A methionine on one of the target's helices lies at the heart of this site, with acidic side chains and a valine-rich pair of strands nearby. The target is a Ribonuclease R winged-helix domain-containing protein from Pseudomonadota, and the binder is a 92-residue minibinder that meets it with helices 1 and 3. All structures and effects on binding here are computed predictions, not measurements.

Target sequence: MGLAEHKREDRRLLILKALASENDYAISDMVIRSMLREYGHSESADTIRTDIAWLDEQGLVTSERVGVATVAIITDRGLDVANGHSIVPGVRRPRPGECNG

Starting binder: DADRERRRRQIEFLRKMFRQFFRLFVRRLRRSGISSDEEERLIEKARRQYQRVLRELRRAIERGDEEGAEKLVEEMYDKMEEFFDKLERRLQ

Predicted complex (target, then binder):
């Protein structure tokens, strides 16, 4: 697996983990983008929106447009992936103990 | 009337988004390793900036100025990222 593919898979897991940690399970693309820079993912707005659309297509999030922002909302299946209870190709697997509450 | 309700939803969402940005700013600042005194000063400065931008955004939404609202959000994002880029360079 190449470096770019590994980064993409890591980024997607980080998006799910951030959503899982929010009280209402929802975060806008702009906040996600800013959060990801903290984890070494300095990505364009288009890349973040593409990741959200991909996650939506997999049933791991739903997305909606609210004014200027694209809001991602994690699904039950997305929570299973974020917590390591399910595996989806294209999303990095959490390490043991990484997501245990 | 539908337009009025849509604008209300947008304003409520923007308030939530700005709370998320503010929490993220504080978390990143605390992780940066600056002193407690400097942290408190910067958090208060950021709070004042957050309130100003939210007021401007609400006014833009109430006028139906979606382009202006988008510009304000992008500017806030850019300023926050520029701030942390400078802080990281200073601390390295």
């Amino acid at each position: 697996m190449g470096l770019a593919e590994h980064k993409r898979e890591d980024r997607r897991l980080l998006i799910l983990k951030a959503l899982a940690s929010e009280n209402d399970y929802a975060i806008s693309d702009m906040v996600i983008r800013s959060m990801l820079r903290e984890y070494g993912h300095s990505e364009s707005a288009d890349t973040i929106r593409t990741d959200i659309a991909w996650l939506d297509e997999q049933g791991l999030v739903t997305s909606e447009r609210v004014g200027v922002a694209t809001v991602a909302i994690i699904t039950d299946r997305g929570l299973d992936v974020a917590n390591g209870h399910s595996i989806v190709p294209g999303v990095r697997r959490p390490r043991p103990g990484e997501c245990n509450g | 009337d539908a337009d009025r309700e849509r604008r209300r939803r947008q304003i409520e969402f923007l308030r939530k988004m700005f709370r998320q940005f503010f929490r993220l700013f504080v978390r990143r600042l605390r992780r940066s390793g600056i002193s407690s005194d400097e942290e408190e000063r910067l958090i208060e400065k950021a709070r004042r900036q957050y309130q100003r931008v939210l007021r401007e955004l609400r006014r833009a939404i109430e006028r139906g100025d979606e382009e202006g609202a988008e510009k304000l959000v992008e500017e806030m994002y850019d300023k926050m990222e520029e701030f942390f880029d400078k802080l990281e360079r200073r601390l390295q």

Would the F13->V/M17->L/L24->V mutant bind more weakly than the starting design, or more strongly? More strongly, the prediction says. All three substitutions lie on helix 1. F13 spans target S28, V66, A69 and V71, whereas valine touches only V66. L17 only grazes target S28, and position 24 trades target S34 for V31 while keeping M35. The binder shifts, and its Y77 gains hydrogen bonds to target D29 and the M30 backbone. Smaller side chains may allow this reseating, though none can take sole credit. This becomes the working design.

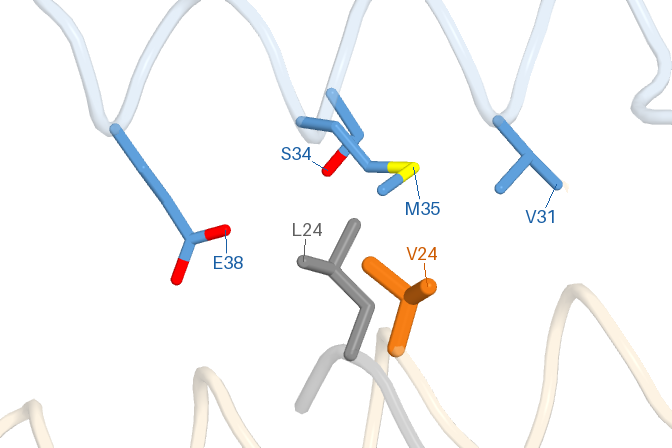
L24->V near target V31, S34, M35 and E38, with the old side chain gray, the new one orange and target residues blue. Only one of the repeated predictions is pictured each time, with dashes for its possible hydrogen bonds; the text goes by what most predictions agree on, which may be fewer bonds.

Does Q20->Y/R28->Y bind more tightly than the working design? No, predicted binding is far weaker. On helix 1, Q20 gives up its hydrogen bond to the target's A26 backbone as tyrosine settles against V31 and M35. R28's contacts with target S34 and E38 vanish, and the binder moves. Aromatic rings seem poor replacements for these polar links.

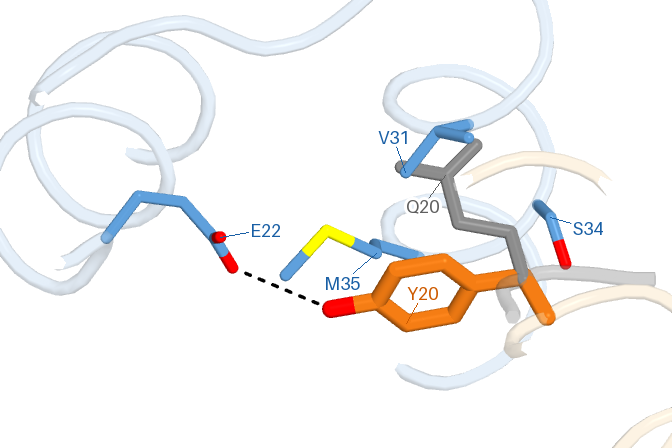
Q20->Y near target E22, V31, S34 and M35, with the old binder laid onto the new pose.

What happens when the binder carries R31->H? Predicted binding stays level, and the substitution is not kept. Histidine loses the helix 1 arginine's salt bridge to target E38. That bridge appears dispensable, perhaps because binder R27 pairs with the same glutamate.

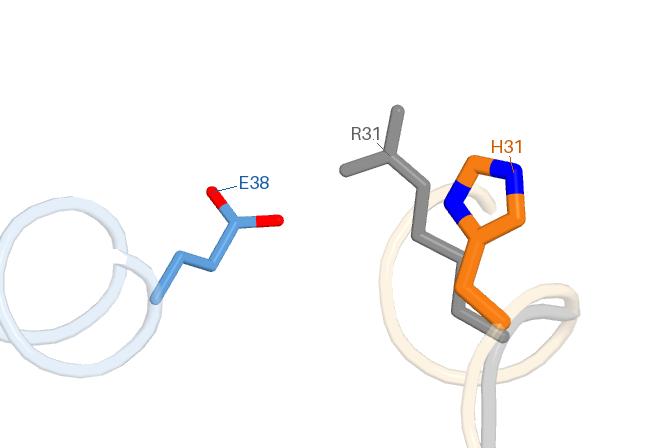
R31->H beside target E38.

Is K16->R/R28->D a better binder, a worse one, or equivalent? Far worse by prediction, with no reliable placement on the target. Arginine preserves the charge that pairs K16 with target D24, but aspartate would bring a negative charge toward target E38. That makes position 28 the likelier cause.

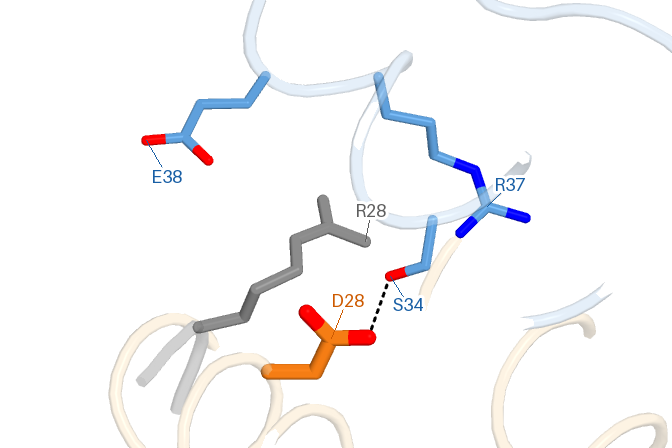
R28->D with target S34, R37 and E38.

Would K16->L/R23->K/E74->F weaken binding or strengthen it? It is expected to weaken it greatly. L16 rests against target D24 and A26 without the lysine's salt bridge, while K23 keeps the bridge to target E22. On helix 3, position 74 switches from target V68 to M30, and the pose changes. Putting a hydrocarbon against an aspartate may be part of the cost.

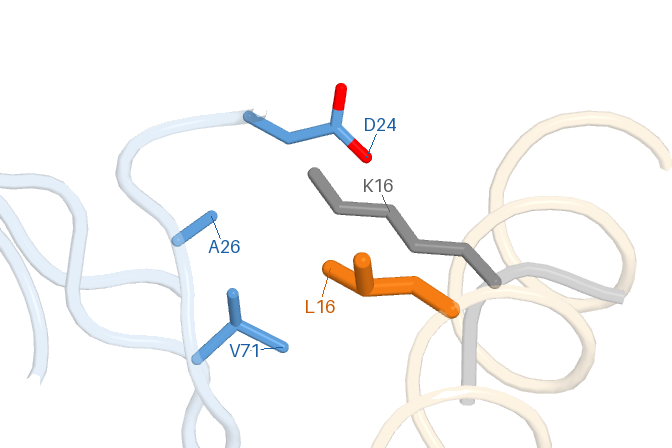
K16->L with target D24, A26 and V71.

Does R23->E tighten binding? No, predicted binding is essentially unchanged, and arginine stays. The salt bridge to target E22 becomes a meeting of like charges. However, the binder shifts, bringing its Q10 against target V66 and G67 and giving K16 a hydrogen bond to the target's A26 backbone, which may compensate.

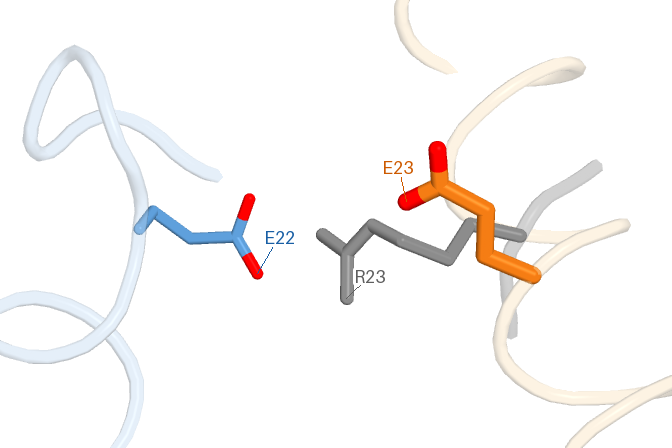
R23->E beside target E22.

What does K79->E do to binding? The modelled binding improves, and this becomes the working design. Neither side chain at this helix 3 position touches the target steadily, so the effect looks indirect. In the shifted pose, binder R9 pairs with target E64 and Q10 meets V66 and G67, while R28 loses its hydrogen bonds to target S34.

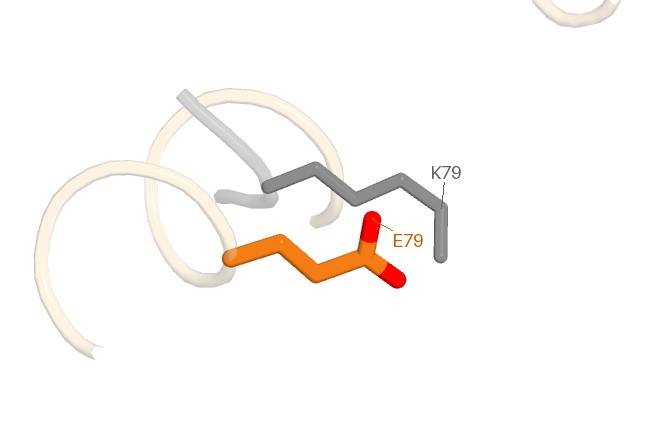
K79->E, with the old binder laid onto the new pose and no target residue close enough to draw.

How does R23->K/R28->E rate: better, worse or equivalent? It is predicted to be much worse, and its position on the target is uncertain. R23 pairs with target E22 but has already tolerated charge reversal. Suspicion therefore falls on position 28, where an acid again replaces the arginine lying against target E38.

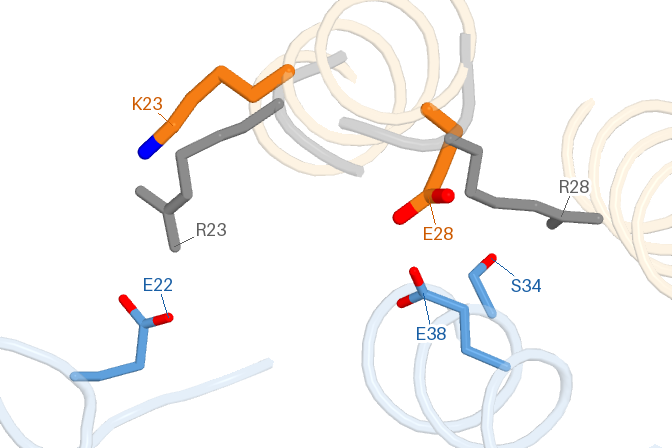
R28->E and R23->K with target E22, S34 and E38, the mutant laid onto the earlier pose.

Would Q20->S/R23->H bind more weakly or more strongly? Far more weakly, as computed, and no dependable complex emerges. In the working design, Q20 hydrogen-bonds to target E22 and the A26 backbone and leans on V31. Serine is probably too short to do all this, and histidine is unlikely to preserve R23's bridge to target E22.

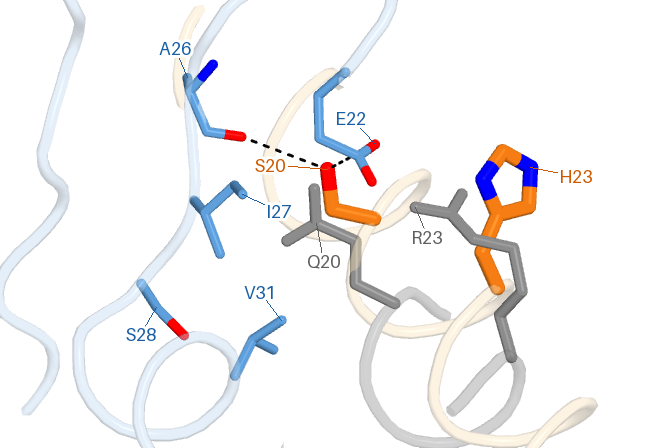
Q20->S and R23->H with target E22, A26, I27, S28 and V31.

Does F21->S/R31->G/Y77->F hold the target more tightly? No, the prediction is about the same, so it is set aside. On helix 1, serine abandons F21's packing on target M30 and S34, and glycine drops the bridge to target E38. On helix 3, position 77 moves from target R33 and S34 to M30, V31 and S34, so its ring may cover the surface F21 vacates.

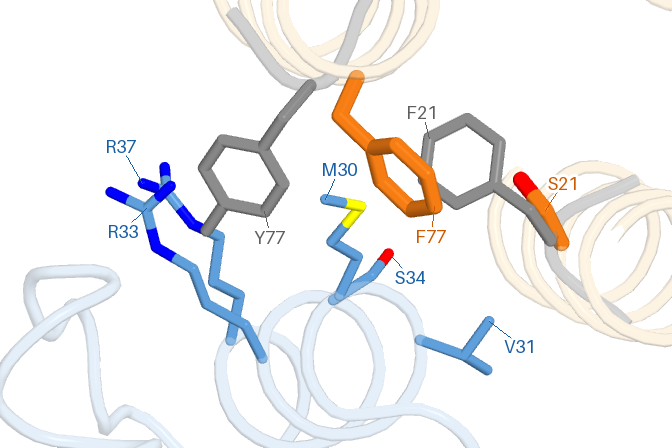
Y77->F and F21->S with target M30, V31, R33, S34 and R37.

What happens with R9->K/Q10->E? Predicted binding improves, and both substitutions join the working design. Early in helix 1, lysine keeps arginine's bridge to target E64 and its contact with V66, while glutamate lies against target V66 and G67 as glutamine does. These unchanged contacts do not explain the gain.

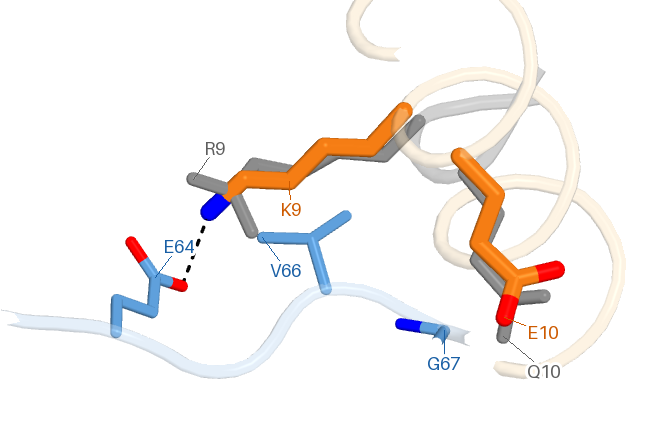
Q10->E and R9->K with target E64, V66 and G67.

Is R6->F/R28->A/E81->K better, worse or equivalent? Much worse in the prediction, which finds no trustworthy binding position. R6 has no lasting target contact. Alanine removes R28's long side chain from target E38, and lysine on helix 3 would face target R37 with a like charge where E81 forms a salt bridge. Either change could be damaging.

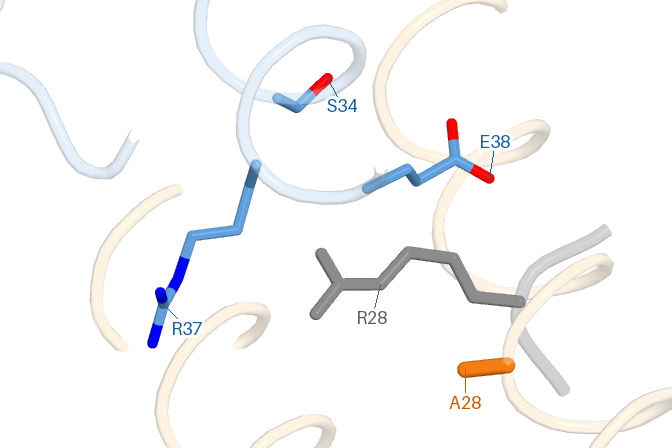
R28->A with target S34, R37 and E38, the mutant laid onto the earlier pose.

Would E74->N bind more weakly or more strongly? Probably neither: it is predicted to be roughly equal and is not adopted. Neutral asparagine loses the salt bridge to target R33, and binder E70 loses its bridge to target R65. These helix 3 pairings seem to contribute little.

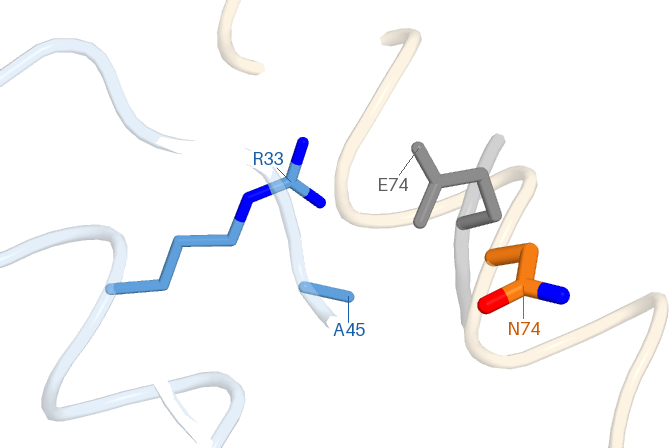
E74->N with target R33 and A45.

Does A69->V give tighter binding? No, it is expected to be far weaker. The helix 3 alanine only brushes target V68, whereas valine presses against it. Helix 1 gains a contact from F21 to target V31, but E10, L17 and V24 lose theirs with target V66, S28 and S34, respectively. A branched side chain here may disturb how the helices sit.

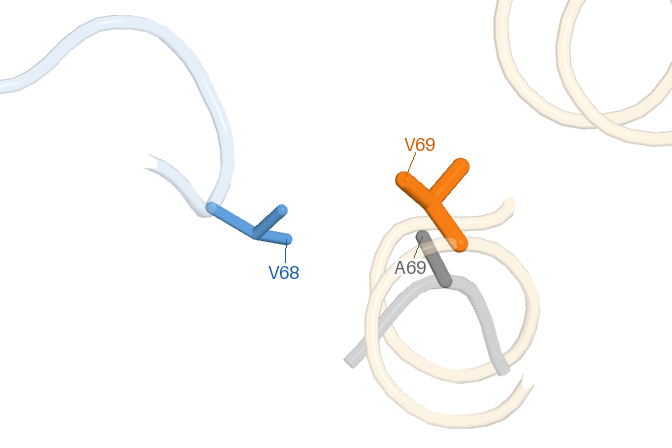
Binder A69->V beside target V68.

What becomes of binding with Q20->K/R31->Q? It deteriorates in the prediction. K20 keeps the hydrogen bond to the target's A26 backbone and forms salt bridges with E22 and D24, but binder L17 loses target V31. Q31 scarcely reaches target E38. Since losing that bridge was tolerated before, lysine is the likelier cause, perhaps because its charge is costly to shield from water.

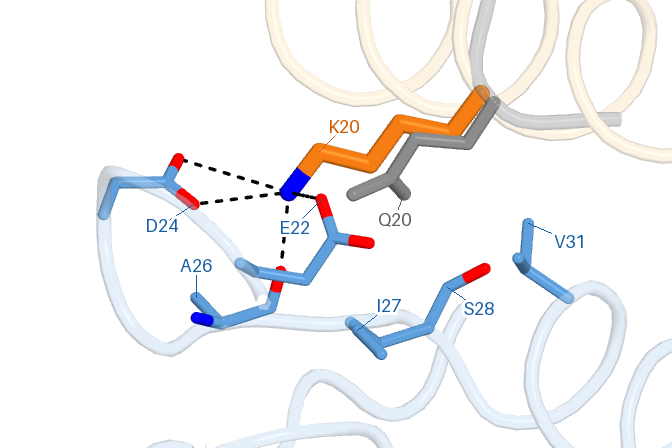
Q20->K with target E22, D24, A26, I27, S28 and V31.

Is R27->Y better, worse or equivalent? Worse, as modelled. Tyrosine loses this helix 1 position's salt bridge to target E38 and finds no steady replacement. Binder E70 also leaves target V68 and pairs with R49. Of the arginines bridging to E38, R27 appears to matter more than R31.

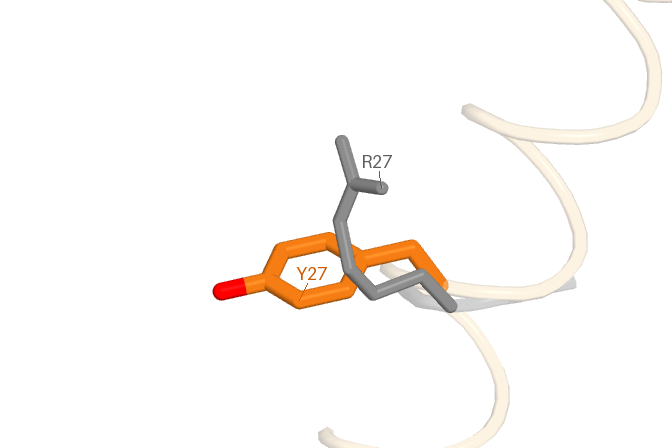
R27->Y, with the old binder laid onto the new pose and no target residue near enough to show.

Would L17->M bind more weakly or more strongly? More strongly, by prediction, and it enters the working design. The restored starting methionine keeps leucine's contacts with target S28 and M30 but not V31, while binder Q20 gains contact with target I27. A flexible, unbranched chain may let this stretch of helix 1 fit more comfortably.

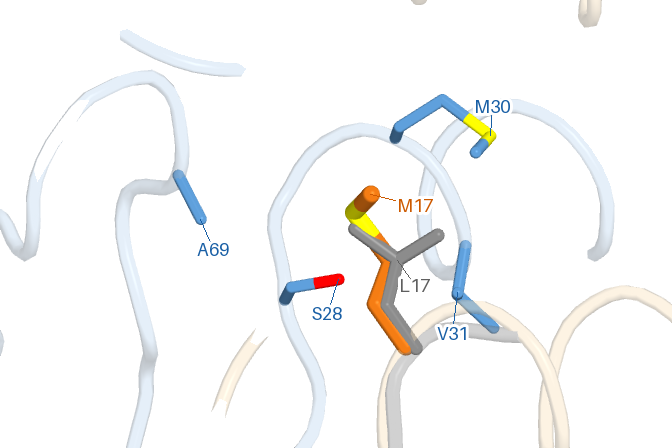
L17->M with target S28, M30, V31 and A69.

Does V13->A/F21->L/A69->Q bind more tightly? No, computed binding hardly changes, and the mutant is not kept. A13 still touches target V66, and L21 retains target M30 while exchanging S34 for V31. Q69 and binder V73 now meet target V68, while K9 and Y77 lose target V66 and S34, respectively. In this combination, at least, position 69 accepts a larger side chain.

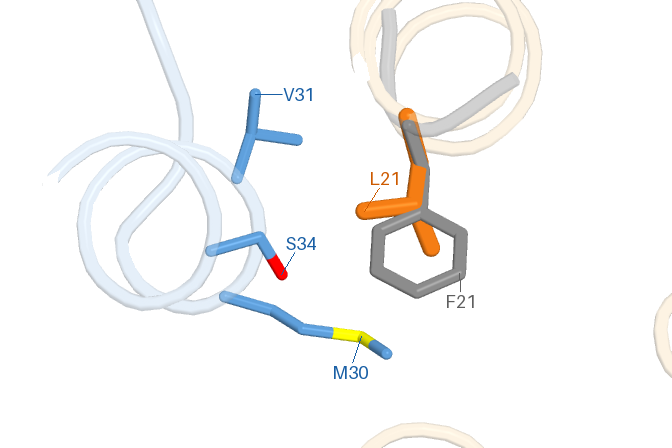
F21->L with target M30, V31 and S34.

The best design overall carries R9->K/Q10->E/F13->V/L24->V/K79->E, with methionine back at position 17. It is predicted to bind far better than the start, through a confidently modelled interface.

Final binder: DADRERRRKEIEVLRKMFRQFFRVFVRRLRRSGISSDEEERLIEKARRQYQRVLRELRRAIERGDEEGAEKLVEEMYDEMEEFFDKLERRLQ

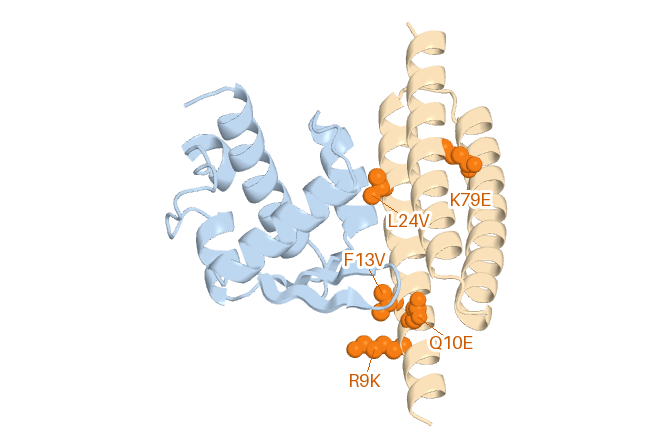
The final complex, with the target pale blue, the binder pale orange and side chains that differ from the start as orange spheres.

What does this target want from a binder? The predictions favor hydrophobic cover for target M30, supplied by binder M17, F21, V73 and M76, with modest side chains at 13 and 24 against target V66 and M35. They favor Q20 reaching the target's A26 backbone, and R27 and R28 beside target E38. The best design also pairs K9, K16 and E81 with target E64, D24 and R37, and has glutamates at 10 and 79.

Binder positions 23, 31 and 74 look more forgiving, as does 21 in the combinations tried. The predictions argue against valine at 69 and tyrosine at 27. Replacing Q20 or R28 also looks risky: every such mutant loses predicted affinity, although each carries other substitutions too.